The nanobody covered a surface formed by a helix of its target and the loops and helical residues around it, offering aromatic and aliphatic side chains bordered by polar groups. The target was a sequence from a Bacteroidota uracil-DNA glycosylase, possibly a single domain of the protein.

Target sequence: METQSSCPKLEKCPIYLKNVFFNPNAGETYRKVYCTAGKEKYTSCKRYLVSEKVGKPVPESIMPNCSLTVDEIIAKYNL

Starting nanobody: QVQLQESGGGLVQPGGSLRLSCAASGRSINYLLDSWFRQAPGKEREFVAVALHHSGDTFYADSVQGRFTVSRDDAKNTVYLQMNSLKPEDTAVYYCAILASISGHRLYEYWGQGTQVTVSA

Co-folded model of the target and the binder:
């Protein structure tokens, strides 16, 4: 069984693709803590969870550690 | 309309410790991460440490790994940098910065004005 250490959505994710605005270390931190940190970690990423529920791209401003719940994100962004 | 105020800097001997604070005030915002940077005279500003809000995960520059610890007191909207085993090469102005979301559609970056840390015998 492959235990995925990396998020299956990373190739199209703005966070993984270095679309972080304030410094390159913020992007690297998100990648290290969520995107490539094993299944337990990437399945706690709000971008992953919202994407799994709505089945479409998640807005770039939503970060892995967003404080809103998945349902709150969906409602706020009309997803 | 978010203001950051660093404090806790000063003069310390090699091997000593300091704890820097970064207090945030102003409008309510969705904090995403808190970072520390430093700039020594004649050098470019360099990354020191970052803490992710909510998850509590941290990441450090190699030069400070194992000696510095970042933490947060959410009730006080304050981030701390505990600096242990200080070396002369840690001498710099230390800046805190935050990445935040105010409206949920846009990300904002805020910086403090810096606090001086001097490590010398």
């Amino acid at each position: 069984m492959e235990t995925q250490s990396s998020c299956p959505k990373l190739e199209k994710c703005p966070i993984y693709l270095k679309n972080v605005f304030f410094n390159p270390n913020a992007g690297e931190t998100y990648r290290k803590v969520y995107c490539t940190a094993g299944k337990e970690k990437y399945t706690s990423c709000k971008r992953y969870l919202v994407s799994e529920k709505v089945g479409k791209p998640v807005p770039e401003s939503i970060m892995p550690n967003c404080s809103l719940t998945v349902d709150e994100i969906i409602a706020k962004y009309n997803l | 309309q978010v203001q950051l105020q660093e404090s806790g800097g000063g003069l310390v001997q090699p091997g000593g410790s300091l704890r820097l604070s970064c207090a945030a005030s102003g409008r309510s915002i969705n904090y995403l991460l808190d970072s520390w940077f430093r700039q020594a005279p004649g050098k470019e500003r360099e990354f020191v440490a970052v803490a992710l809000h909510h998850s509590g995960d941290t990441f450090y520059a190699d030069s400070v790994q194992g000696r510095f610890t970042v933490s947060r007191d959410d009730a006080k909207n304050t981030v701390y940098l505990q600096m242990n085993s200080l070396k002369p090469e840690d001498t710099a102005v230390y800046y805190c910065a935050i990445l935040a979301s105010i409206s949920g559609h846009r990300l904002y970056e805020y910086w403090g004005q810096g606090t001086q840390v001097t490590v010398s015998a």

All structures were modelled, and every effect on binding described here is a prediction drawn from them rather than a measurement. Residues are numbered sequentially along each chain, without an antibody numbering scheme.

In the starting model, the binder's CDR1 and CDR2 lay against the target helix bearing Ala26, Thr29, Tyr30 and Val33, and reached the target loop from Met63 to Ser67. CDR3 met the target's Phe21, Phe22, Ser61, Met63 and Tyr77. A script chose the replacements, and each candidate was made from the running best and compared with it.

## Candidate 1: F59R/E109F

F59R/E109F, in CDR2 and CDR3 respectively, underperformed the starting design in silico and was set aside. The binder's Phe59 had rested against the target's Lys32, and its Glu109 against the target's Phe22. The candidate could not be placed reliably on the target. An arginine beside a lysine may have been repelled, but the loss of the acid at 109 could equally have contributed.

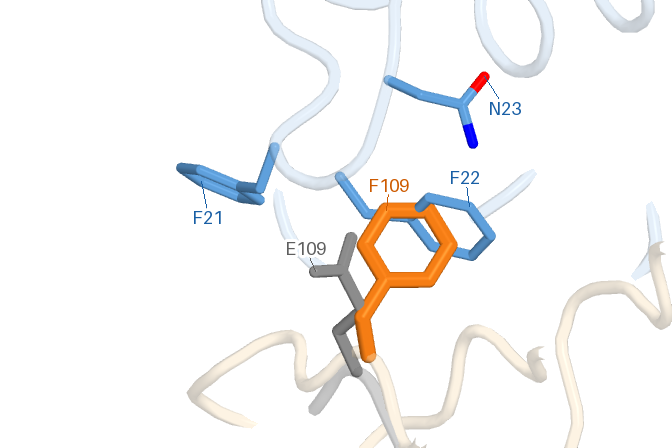
E109F, laid onto the earlier design's pose near target Phe21, Phe22 and Asn23, with the old side chain gray, the new one orange and target residues blue. The close-ups each come from a single predicted structure, whose polar contacts are dashed; the text goes by what most predictions agree on, which may be fewer bonds.

## Candidate 2: L52I/D57N

The CDR2 pair L52I/D57N left predicted affinity about level, and the starting design remained the running best. Leu52 had touched the target's Thr29, Tyr30, Val33 and Tyr34; isoleucine kept the last two and reached Asn65. Asp57 had formed a salt bridge with the target's Lys41 and leaned on Val33, whereas neutral asparagine only grazed them. Either the salt bridge contributed little or the repacking made up for it.

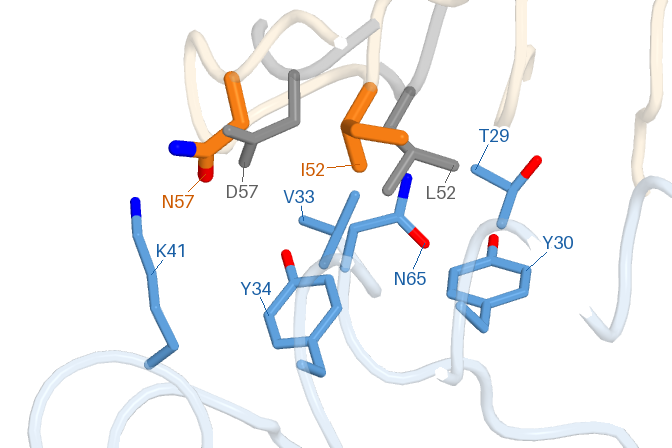
L52I/D57N with target Thr29, Tyr30, Val33, Tyr34, Lys41 and Asn65.

## Candidate 3: N30D/L107V

With N30D/L107V, the nanobody was predicted to bind more tightly, and this became the running best. Asn30 in CDR1 had made no lasting contact, but aspartate hydrogen-bonded to the side chain and backbone of the target's Ser67. A carboxylate is a good acceptor for such hydroxyl and amide groups. In CDR3, the smaller Val107 kept the target's Met63 and gave up Phe21. The binder's Leu32 and Leu99 also gained packing on the target's Asn65 and Tyr30, respectively. The new hydrogen bonds offered a plausible explanation, although neither replacement was tested alone.

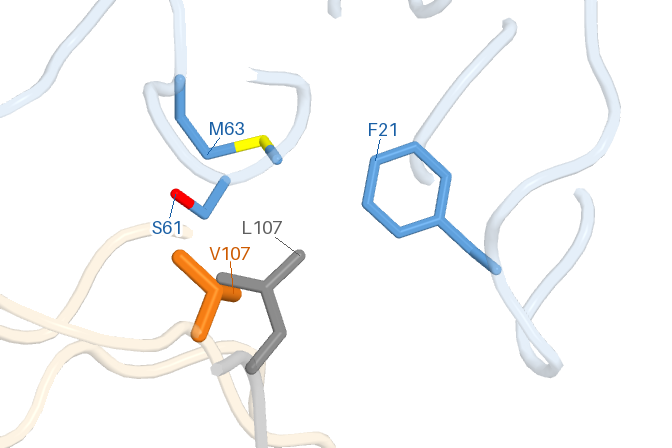
L107V with target Phe21, Ser61 and Met63.

## Candidate 4: L33H/L52M

Predicted affinity fell sharply with L33H/L52M, which was discarded. Leu33 in CDR1 had covered the target's Ala26 and Tyr30, while Leu52 in CDR2 had covered Thr29, Val33 and Tyr34. No dependable binding mode emerged afterwards. A polar imidazole and a longer, flexible methionine may have fitted this largely nonpolar helical face poorly, but their effects could not be separated.

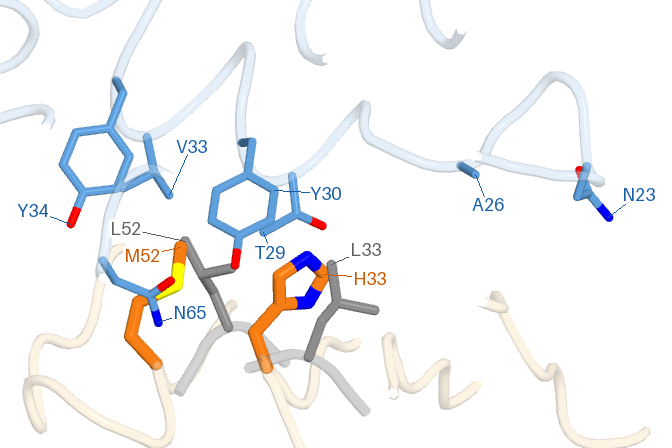
L33H/L52M with target Asn23, Ala26, Thr29, Tyr30, Val33, Tyr34 and Asn65.

## Candidate 5: L32P/H54Q

L32P/H54Q ranked far worse than the running best and was dropped. Leu32 in CDR1 had packed against the target's Met63 and Asn65 and made a backbone hydrogen bond to Asn65; His54 in CDR2 had lain against the target's Ser67. The new complex was too uncertain to assign contacts. Proline lacks an amide hydrogen and restricts the backbone, so it may have disturbed that hydrogen bond, though glutamine could have shared responsibility.

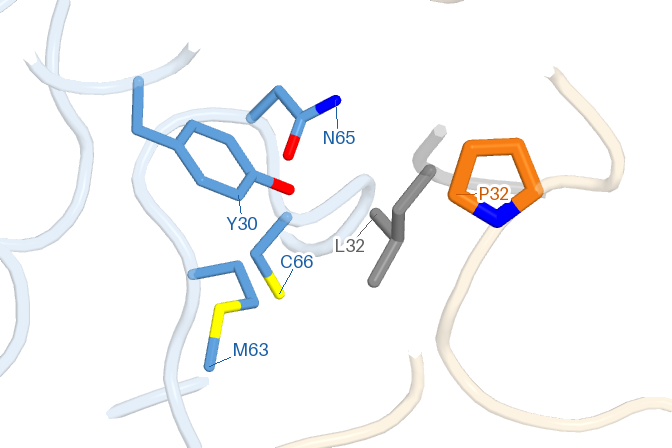
L32P, laid onto the earlier design's pose, with target Tyr30, Met63, Asn65 and Cys66.

## Candidate 6: D30G/L33F

The CDR1 replacements D30G/L33F gave weaker predicted binding and were not retained. Glycine removed the side chain that had hydrogen-bonded to the target's Ser67, and phenylalanine put a rigid ring where leucine had met the target's Ala26 and Tyr30. The modelling did not settle on an orientation, leaving both the lost polar contact and the added bulk as possible causes.

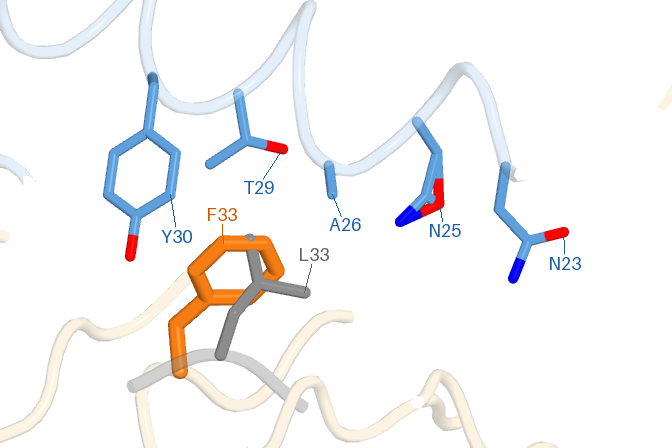
L33F with target Asn23, Asn25, Ala26, Thr29 and Tyr30.

## Candidate 7: L32I/L33V

L32I/L33V, also in CDR1, underperformed in silico, so the running best stood. Ile32 preserved the packing on the target's Met63 and the backbone bond to Asn65, but no longer packed against Asn65. Val33 still touched the target's Ala26 and Tyr30. Elsewhere, the binder's Leu99 lost the target's Tyr30, and its Glu109 lost a hydrogen bond to the backbone of Asn23. Branching nearer the backbone may have loosened the fit despite the similar hydrophobic chemistry.

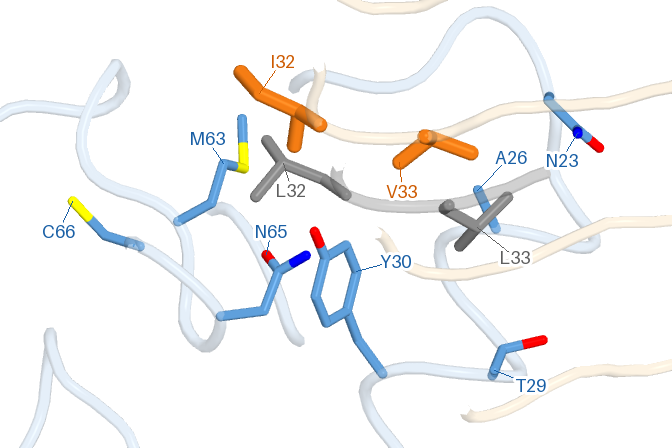
L32I/L33V with target Asn23, Ala26, Thr29, Tyr30, Met63, Asn65 and Cys66.

## Candidate 8: H54Y/L99G

The candidate carrying H54Y/L99G was predicted to bind far more weakly and was rejected. His54 in CDR2 had adjoined the target's Ser67, and Leu99 in CDR3 had packed against the target's Phe21 and Tyr30. No trustworthy placement was obtained. Glycine would have removed that hydrophobic packing and made the loop more flexible, while the larger tyrosine may have crowded the target's loop.

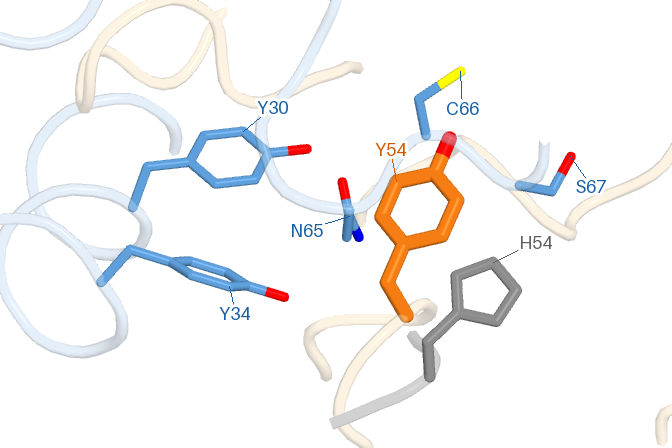
H54Y, laid onto the earlier design's pose, with target Tyr30, Tyr34, Asn65, Cys66 and Ser67.

## Candidate 9: S103D

S103D in CDR3 ranked about the same as the running best and was not carried forward. Serine had only brushed the target's Lys76. Aspartate made a backbone hydrogen bond to it, but no salt bridge appeared despite the opposite charges. The binder's Leu99 meanwhile lost the target's Tyr30, which may have offset any benefit.

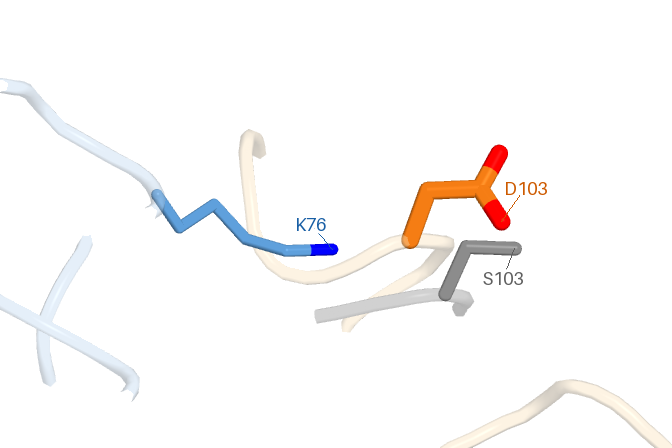
S103D with target Lys76.

## Candidate 10: S35D/L52Y

S35D/L52Y brought a large fall in predicted affinity and was abandoned. Ser35 in CDR1 had no persistent target contact, whereas Leu52 in CDR2 had fitted against the target's Thr29, Val33 and Tyr34. The candidate's position on the target remained unresolved. Tyrosine may have been too large for that space, or aspartate may have introduced a poorly solvated charge.

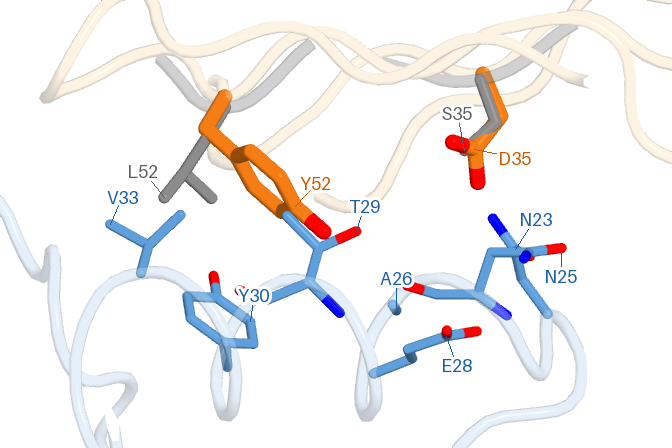
S35D/L52Y, laid onto the earlier design's pose, with target Asn23, Asn25, Ala26, Glu28, Thr29, Tyr30 and Val33.

## Candidate 11: L52I/G104R

L52I/G104R outperformed the running best in silico and took its place. In CDR2, Ile52 kept the target's Val33 and exchanged Thr29 and Tyr34 for Asn65. In CDR3, Gly104 had offered only a backbone hydrogen bond to the target's Tyr77. Arginine kept it, added a backbone bond to Ser61, hydrogen-bonded to the backbone of Lys76, and packed against Lys76 and Tyr77. Its long chain and terminal donors suited a site combining an aromatic ring with an accessible backbone.

The binder's Leu99 also gained the target's Ala26, while its Phe37 and Glu109 lost contacts with Asn23, and its Asp57 with Val33. Since L52I had earlier been part of a neutral pair, arginine seemed the likelier contributor, but it was never isolated.

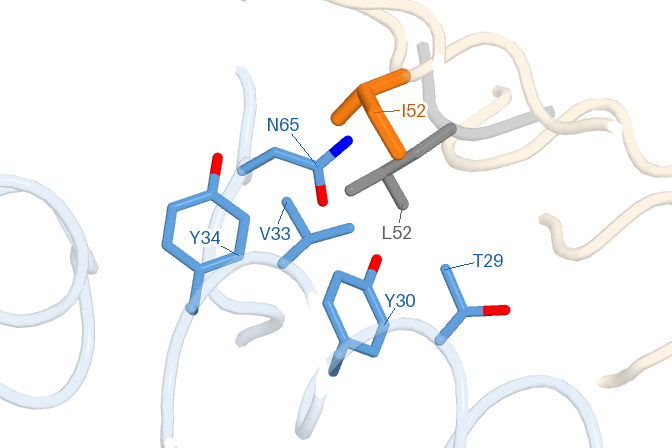
L52I with target Thr29, Tyr30, Val33, Tyr34 and Asn65.

## Candidate 12: L33V

On its own, L33V in CDR1 lowered predicted affinity, and leucine was kept. Leu33 had by then spanned the target's Ala26, Thr29 and Tyr30; valine reached only Tyr30. The binder's Leu99 lost the target's Ala26 as well. This single replacement suggested that leucine's extra length was needed to cover the helix, consistent with the result for L32I/L33V.

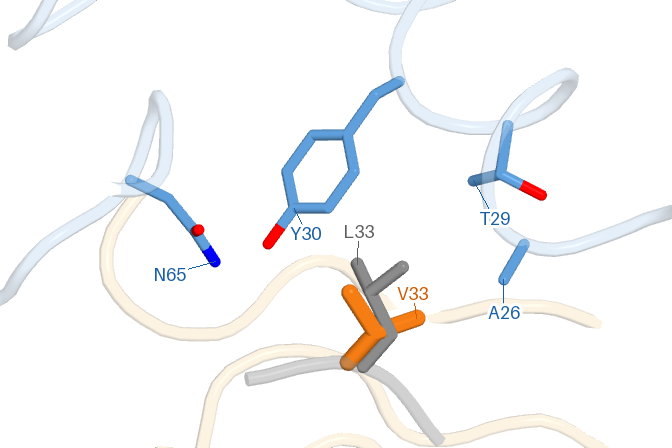
L33V with target Ala26, Thr29, Tyr30 and Asn65.

## Candidate 13: L33F/G56P

L33F/G56P ranked worse and was not adopted. Phe33 in CDR1 touched the same target residues as leucine, namely Ala26, Thr29 and Tyr30, and position 56 in CDR2 had no stable contact as glycine or proline. The contacts therefore did not explain the result. A less comfortable fit of the ring and strain from proline were both possible.

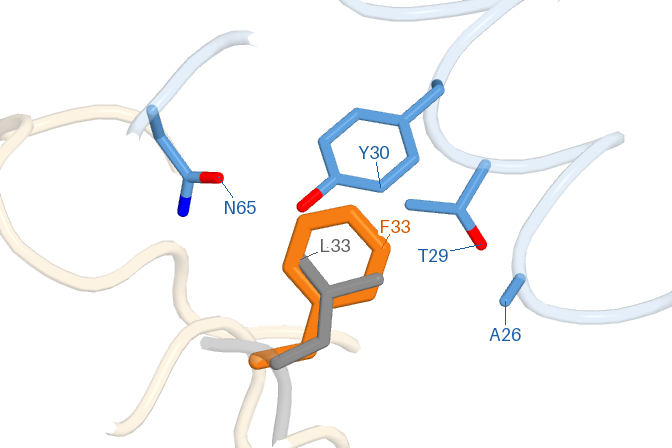
L33F with target Ala26, Thr29, Tyr30 and Asn65.

## Candidate 14: L99D/S103Y

The CDR3 pair L99D/S103Y was predicted to bind more weakly, leaving the running best unchanged. Leu99 had packed against the target's Ala26 and Tyr30, but aspartate retained only Ala26. Tyr103, like the serine before it, found no regular partner. The binder's Arg104 lost its contacts with the target's Ser61 and Lys76, although its Glu109 gained a hydrogen bond to Asn25. A charge in a hydrophobic spot was a plausible liability, but either replacement could have shifted the loop.

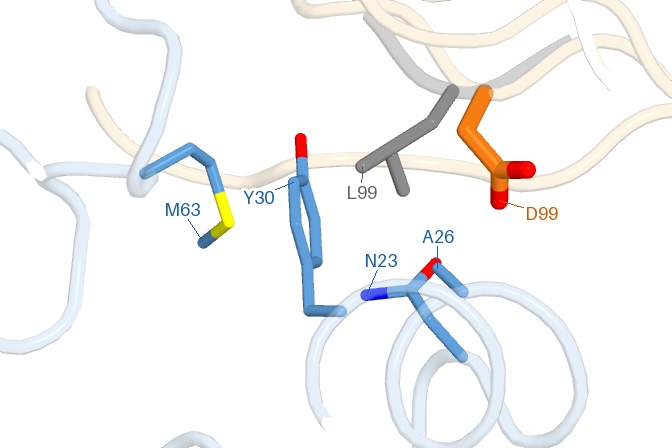
L99D with target Asn23, Ala26, Tyr30 and Met63.

## Candidate 15: S101Q

Predicted affinity rose with S101Q in CDR3, which became the running best. Serine had made no sustained contact, whereas glutamine hydrogen-bonded to the target's Tyr77. The longer side chain apparently brought a polar group within reach of the tyrosine. The binder's Asp30 also gained packing on the target's Ser67, while its Arg104 stopped packing on Lys76. Here the improvement belonged to a single replacement.

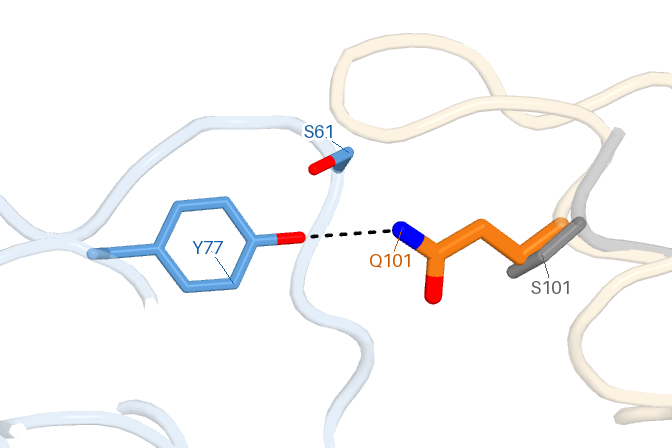
S101Q with target Ser61 and Tyr77.

## Candidate 16: S55I/S103Y

S55I/S103Y underperformed by a wide margin in silico and was discarded. In CDR2, Ile55 packed against the target's Tyr34, which serine had scarcely reached; in CDR3, Tyr103 again remained without a partner. The binder's Gln101 traded its bond to the target's Tyr77 for one to the backbone of Ser61. The binder's Arg104 regained packing on Lys76 but lost its bond to Ser61, and its Asp30 lost packing on Ser67. These rearrangements may have outweighed the added hydrophobic contact, though neither replacement could be blamed individually.

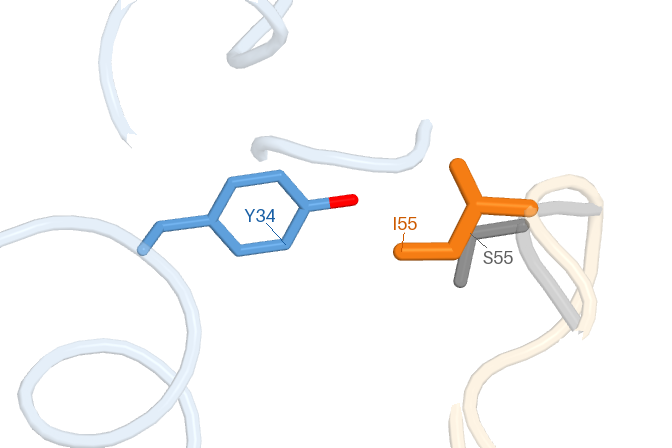
S55I with target Tyr34.

## The resulting design

The overall best was candidate 15, carrying N30D/L52I/S101Q/G104R/L107V. It ranked far better than the starting design, and its interface was predicted with moderate confidence.

Final nanobody: QVQLQESGGGLVQPGGSLRLSCAASGRSIDYLLDSWFRQAPGKEREFVAVAIHHSGDTFYADSVQGRFTVSRDDAKNTVYLQMNSLKPEDTAVYYCAILAQISRHRVYEYWGQGTQVTVSA

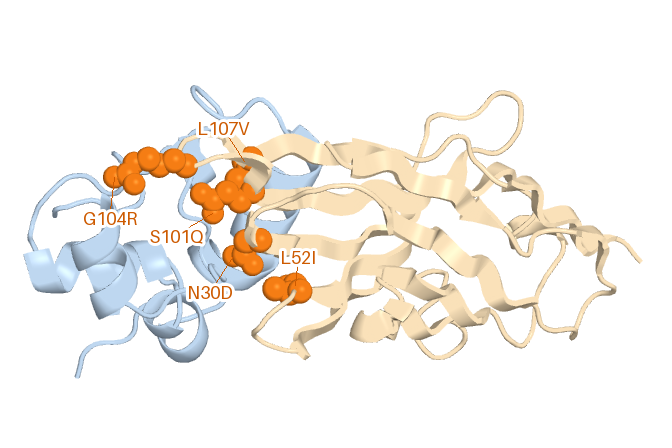
The whole final complex, with the target pale blue, the binder pale orange and the side chains that differ from the start as orange spheres.

## What the target asked of a binder

The predictions favored a core of medium-sized aliphatic side chains. The binder's Leu33 covered the target's Ala26, Thr29 and Tyr30, and its Leu99 met Asn23, Ala26, Tyr30 and Met63. Leucine or isoleucine suited binder position 52, beside the target's Val33, while the binder's Leu32 and Val107 covered Met63. Backbone hydrogen bonds from binder positions 32 and 53 held the target's Asn65.

Around this core, the predictions favored polar side chains able to reach a specific partner: aspartate at binder position 30 for the target's Ser67, glutamine at 101 for Tyr77, and arginine at 104 for Tyr77 and the backbone of Lys76. Only the glutamine's benefit was shown in isolation. The salt bridge from the binder's Asp57 to the target's Lys41 persisted but was not shown to be essential.

The clearest change to avoid was shortening the binder's Leu33 to valine. On the weaker evidence of paired replacements, the predictions also disfavored rings at binder position 33, methionine or tyrosine at 52, proline or isoleucine at 32, glutamine or tyrosine at 54, glycine or aspartate at 99, and tyrosine at 103. A new contact did not reliably improve predicted binding when established contacts were lost with it.